Interviewer: How does a small helical binder cover a site that mixes greasy strands, exposed backbone and charges of both signs? That is the problem this NUDIX hydrolase from Thermoprotei poses.

The target is: MPIRVGVGAVVIHNGNVLLVKRRNPPSANMWSIPGGHVEPGESIMETAVRELLEETGVVGKPLGVIDITDLFVKNRKGDLAVRYIIIDVLVEPVKIDLKPGGDALDAVFIPLDRVLEMDLTPSTRRFFEKMLSRGSCSIEPSEVYIVEELF

The starting 76-residue minibinder is: NELLEELEELIDELAELLGGEDDELAEEFRSFQGSEEIALQYFADEDDEDLDKDIKIFIDIVKEFIEEVEEKKKKQ

Designer: It has to match shape and charge together. All structures and binding outcomes here are computer predictions, not measurements. Each design is compared with the parent sequence, the best binder so far, and only improvements carry forward.

Interviewer: What does isoleucine 61 to alanine do, in the binder's third helix?

Designer: It ranks far worse. Isoleucine rests against target Asn75, while the alanine design cannot be placed reliably. That suggests the lost bulk helps seat the helix.

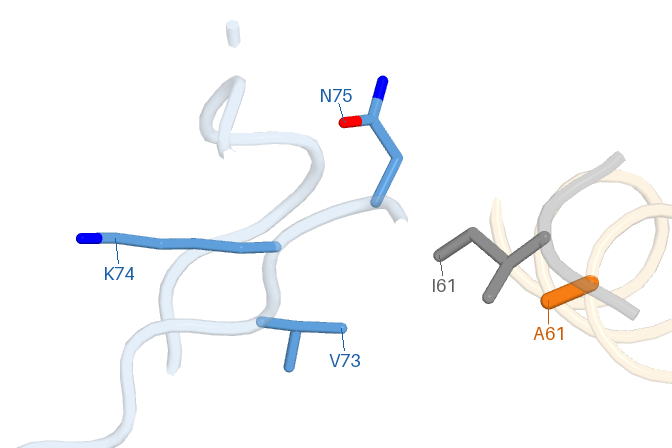
Isoleucine 61 to alanine, with the old side chain gray, the new one orange, and target Val73, Lys74 and Asn75 blue. Here and below, any dashes link polar atoms that lie close in one sampled model; the text goes by what most predictions agree on, which may be fewer bonds.

Interviewer: And phenylalanine 43 to valine in helix two, with isoleucine 57 to arginine in helix three?

Designer: Predicted binding is about unchanged. Valine gives up the ring's packing against target Arg4, His37, Tyr84 and their neighbors, while arginine keeps target Ala81 and adds Val82. Other contacts shift too, so neither substitution can be judged alone.

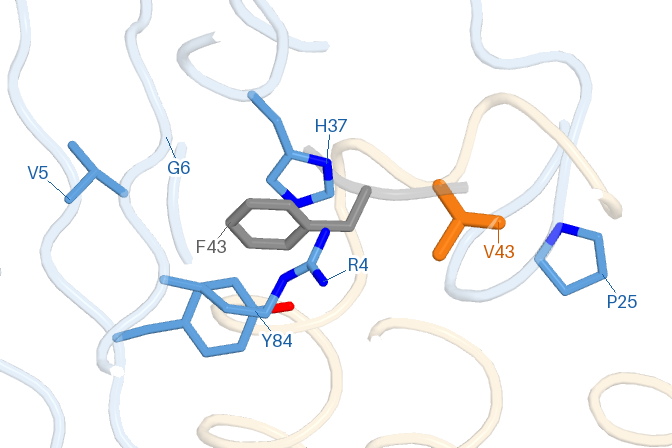
Phenylalanine 43 to valine, with target Arg4, Pro25, His37 and Tyr84.

Interviewer: What about lysine 53 to glutamate, in helix three?

Designer: It is predicted to improve binding, and joins the parent sequence. Lysine only grazes target Arg4, whereas glutamate forms a salt bridge with it. Turning a like charge into an opposite one probably explains the gain.

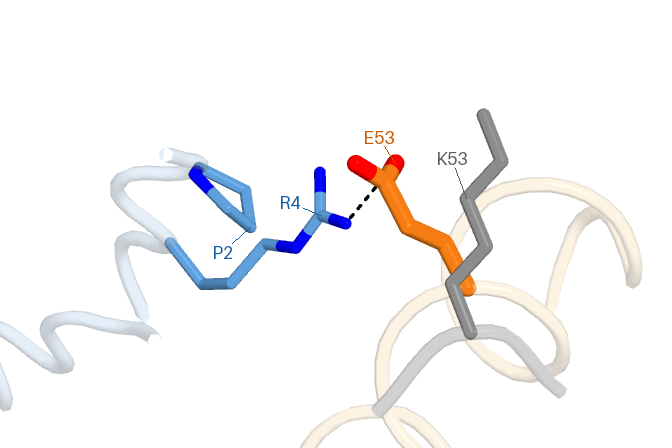
Lysine 53 to glutamate, beside target Pro2 and Arg4.

Interviewer: Further along that helix, phenylalanine 65 to tyrosine?

Designer: That ranks worse. Both rings lie against target Arg76, and tyrosine adds a hydrogen bond to it, so the contacts do not explain the decline.

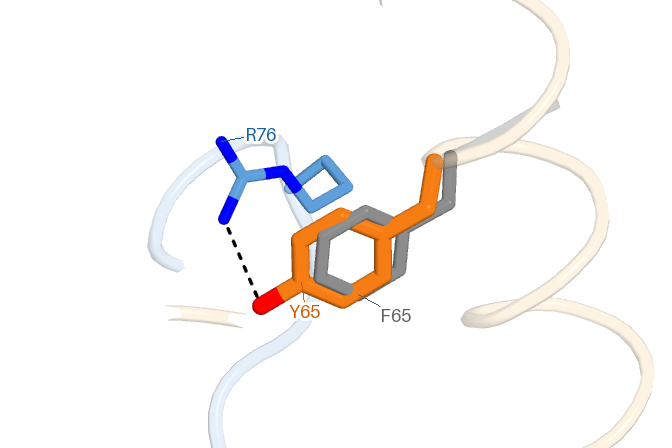
Phenylalanine 65 to tyrosine, beside target Arg76.

Interviewer: How does aspartate 50 to tryptophan fare, early in helix three?

Designer: It ranks about the same and is not kept. The salt bridge and backbone hydrogen bond to target Arg4 disappear, but tryptophan still leans on that arginine. Its broad ring may compensate.

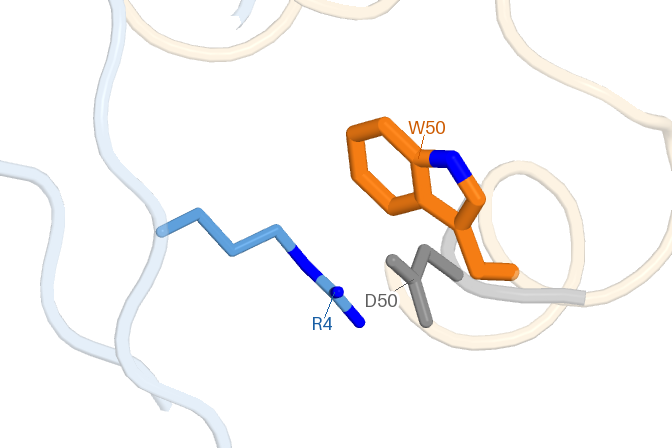
Aspartate 50 to tryptophan, beside target Arg4.

Interviewer: One turn along, aspartate 54 to tryptophan?

Designer: It is predicted to impair binding severely. Aspartate makes a salt bridge to target Arg4 and a hydrogen bond to target Tyr84; tryptophan merely presses against both. Binder Glu53 also loses its salt bridge, and new contacts from helix two apparently cannot replace this polar network.

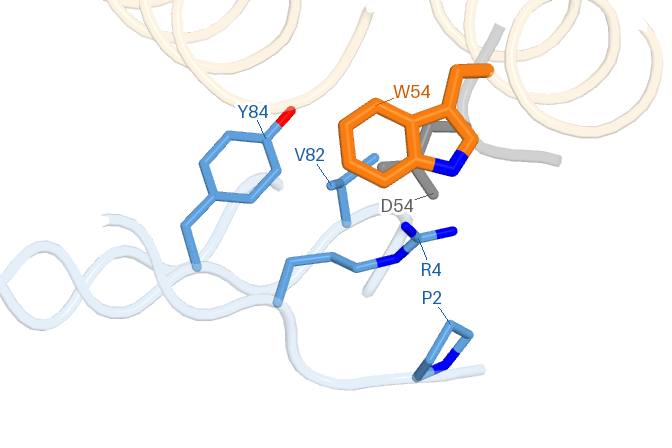
Aspartate 54 to tryptophan, with target Pro2, Arg4, Val82 and Tyr84.

Interviewer: In helix two, what about glutamate 37 to tryptophan?

Designer: That design is predicted to bind worse. Glutamate hydrogen-bonds to target Thr121 and Ser123. Tryptophan trades those bonds for packing against target Pro26, Ser27 and Met30, seemingly a poor exchange.

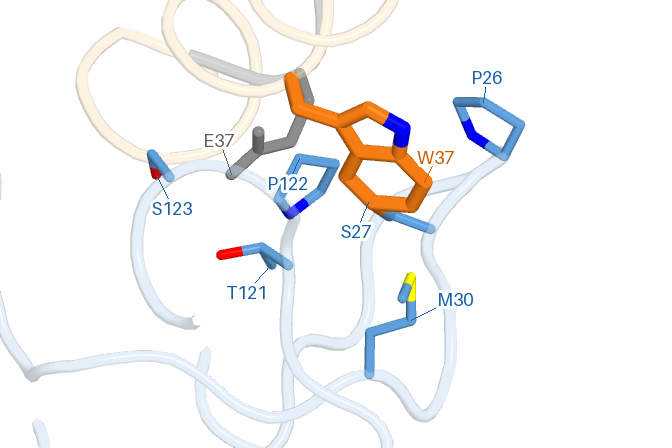
Glutamate 37 to tryptophan, with target Pro26, Ser27, Met30 and Thr121 through Ser123.

Interviewer: Back in helix three, phenylalanine 65 to arginine?

Designer: It ranks far worse. Phenylalanine lies against target Arg76, but the arginine design yields no dependable structure. Repulsion between the two positive charges is a plausible cause.

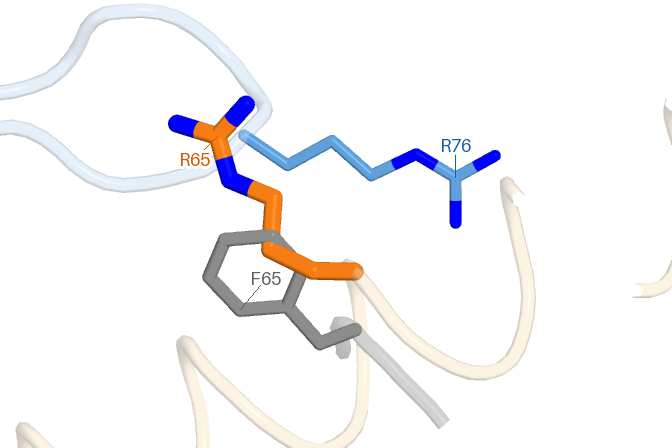
Phenylalanine 65 to arginine, with target Arg76.

Interviewer: And glutamate 37 to leucine, in helix two?

Designer: It is predicted to impair binding. Leucine touches target Pro26, Ser27 and Pro122, but its side chain cannot hydrogen-bond. Two different hydrophobic replacements now fall short, suggesting that glutamate's bonds to target Thr121 and Ser123 matter.

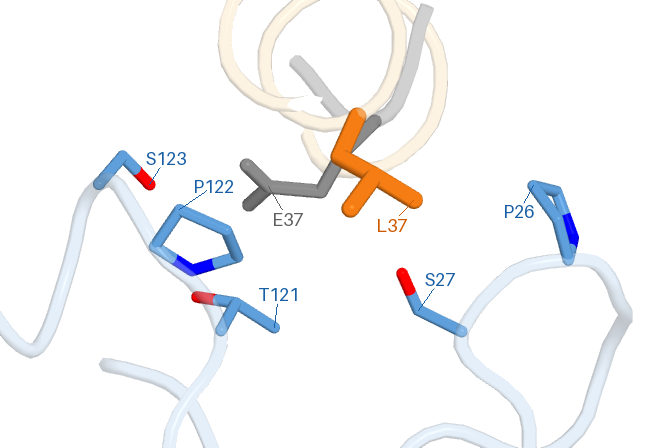
Glutamate 37 to leucine, with target Pro26, Ser27 and Thr121 through Ser123.

Interviewer: What happens with glutamate 46 to glutamine, in the loop between those helices?

Designer: It ranks better and is carried forward. Both side chains rest on target His37, but glutamate sits near target Glu39 and Glu51. The neutral amide probably relieves repulsion while preserving the shape.

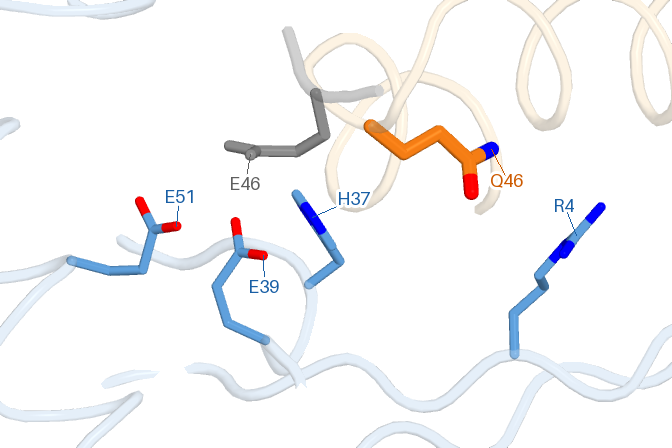
Glutamate 46 to glutamine, among target Arg4, His37, Glu39 and Glu51.

Interviewer: On this parent sequence, how does phenylalanine 65 to tyrosine do?

Designer: Here it ranks far worse. Tyrosine again adds a hydrogen bond to target Arg76. Elsewhere some contacts form, while binder Glu37 loses packing on target Thr121, and binder Glu53 on target Pro2. The hydroxyl may shift the binder, though the cause is unclear.

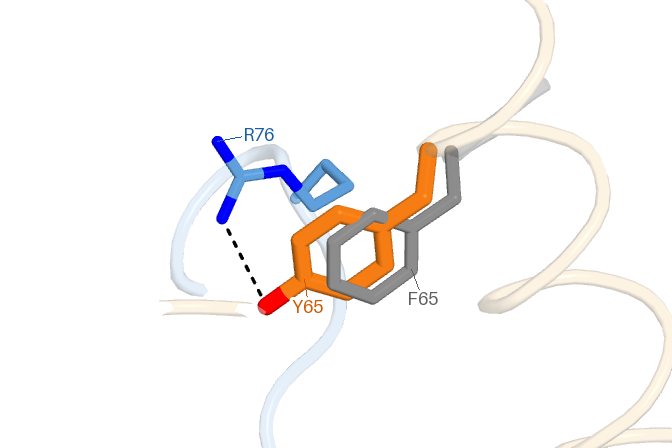
Phenylalanine 65 to tyrosine, next to target Arg76.

Interviewer: What about isoleucine 38 to valine, in helix two?

Designer: The ranking hardly moves, so isoleucine stays. Valine no longer reaches target Ser123 but retains Leu71 and Ile86, which may be the contacts that count.

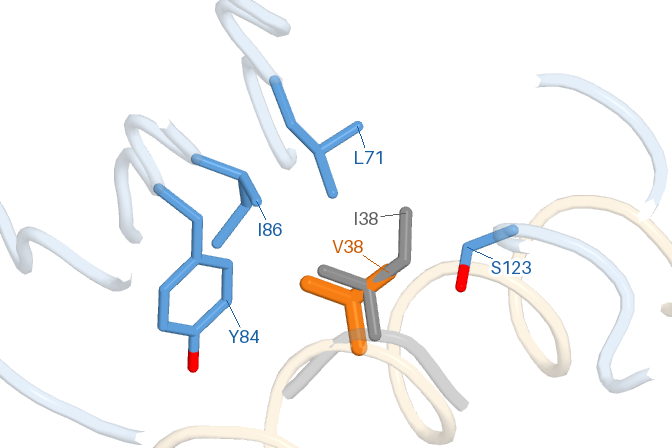
Isoleucine 38 to valine, with target Leu71, Tyr84, Ile86 and Ser123.

Interviewer: And aspartate 54 to glutamate, in helix three?

Designer: It is predicted to bind far worse. Glutamate keeps the bonds to target Arg4 and Tyr84, yet binder Glu53 loses its salt bridge, and binder Gln41 its hydrogen bond to target Thr121. As with tryptophan, a larger side chain seems to upset the arrangement, even with the charge preserved.

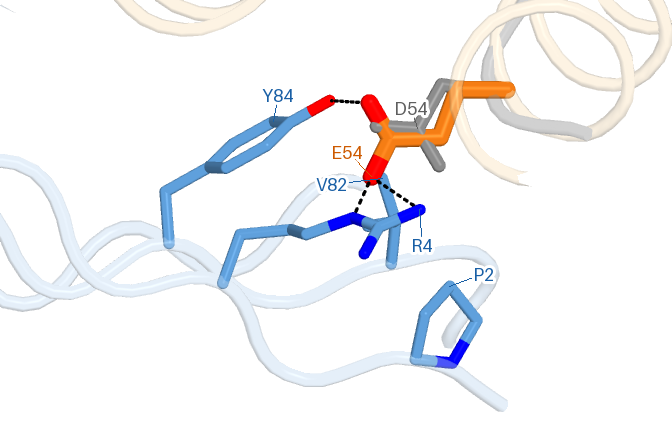
Aspartate 54 to glutamate, with target Pro2, Arg4, Val82 and Tyr84.

Interviewer: In the same helix, isoleucine 61 to tyrosine?

Designer: That ranks worse. Tyrosine reaches beyond target Asn75 to Lys74 and Arg76, hydrogen-bonding to the latter. However, binder Glu64 loses its bond to that arginine's backbone, and binder Glu68 its packing there. The ring may gain contacts at its neighbors' expense.

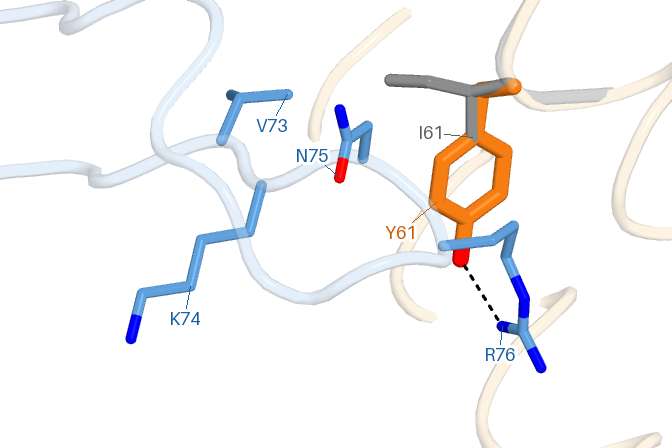
Isoleucine 61 to tyrosine, alongside target Val73 through Arg76.

Interviewer: How about leucine 40 to histidine, in helix two?

Designer: Predicted binding is much the same, and leucine remains. Histidine keeps the contact with target Pro26, adds Asn24 and Pro25, and hydrogen-bonds to the Pro25 backbone, without evident benefit.

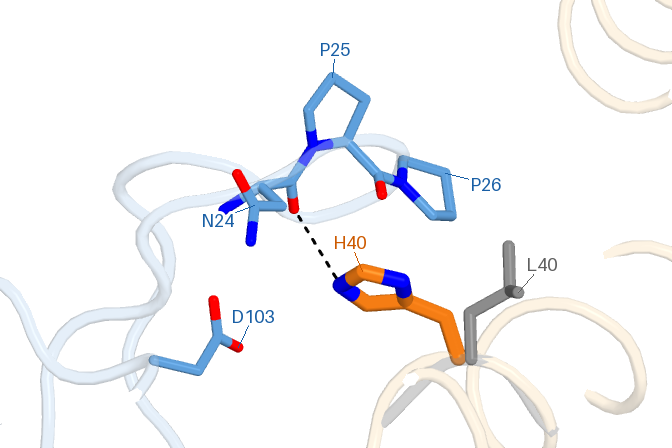
Leucine 40 to histidine, with target Asn24, Pro25 and Pro26.

Interviewer: Also in helix two, glycine 34 to aspartate together with alanine 39 to leucine?

Designer: The pair is predicted to improve binding, and both enter the parent sequence. Glycine has no stable partner, whereas aspartate touches target Pro122 and forms a salt bridge with target Arg126. Leucine, like alanine, meets target Tyr84, which binder Ile38 now also reaches. Charge pairing, fuller packing or both could be responsible.

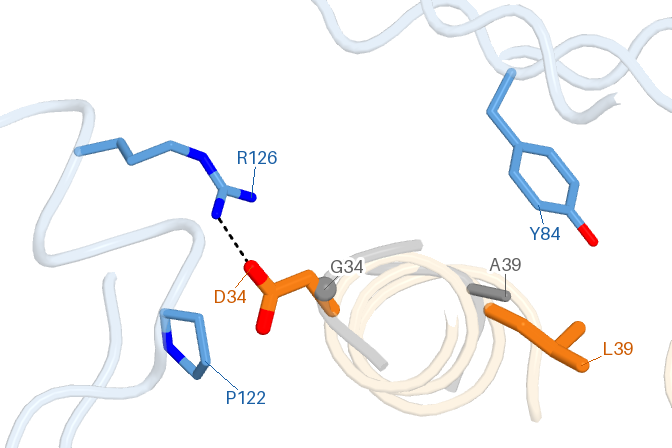
Glycine 34 to aspartate and alanine 39 to leucine, with target Tyr84, Pro122 and Arg126.

Interviewer: And glutamate 28 to tryptophan with tyrosine 42 to serine, in that helix?

Designer: Together they rank worse. Tryptophan replaces a salt bridge to target Arg76 with packing on Asn75 and Arg76. Serine keeps the backbone hydrogen bond to target His37 but loses the ring's contacts with target Gly6, Val7, Gly35, Gly36 and Ile86. Either loss could contribute.

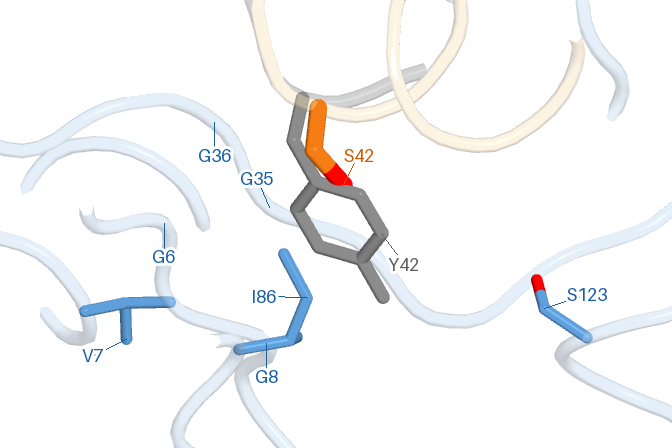
Tyrosine 42 to serine, with target Gly6, Val7, Gly35, Gly36 and Ile86.

Interviewer: Which design comes out best overall?

Designer: The one combining lysine 53 to glutamate, glutamate 46 to glutamine, glycine 34 to aspartate and alanine 39 to leucine. It ranks far better than the start, with a confidently predicted interface.

Its sequence is: NELLEELEELIDELAELLGGEDDELAEEFRSFQDSEEILLQYFADQDDEDLDEDIKIFIDIVKEFIEEVEEKKKKQ

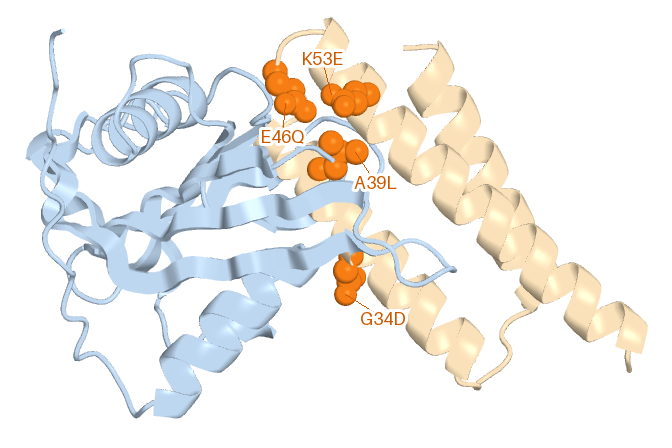
The whole final complex, with the target pale blue, the binder pale orange and the substituted side chains as orange spheres.

Interviewer: So what does this target want from a binder?

Designer: The predictions favor a hydrophobic center bordered by carefully placed acids. Binder Ile38, Leu39, Tyr42 and Phe43 cover the target's strands. Binder Glu53 and the short Asp54 pair with target Arg4, binder Glu37 hydrogen-bonds to target Thr121 and Ser123, and binder Asp34 meets target Arg126. Near the target's own glutamates, neutral glutamine is preferred at binder position 46. Against the target's Asn75 and Arg76 loop, the binder does best with a medium-sized Ile61 and the plain ring of Phe65.

Binder positions 38, 40 and 50 tolerate the substitutions tried. The predictions disfavor enlarging Asp54, making Glu37 hydrophobic, swapping Ile61 for something much smaller or larger, and putting a hydroxyl or positive charge at position 65. An added contact often brings no predicted gain, especially when neighboring residues lose theirs.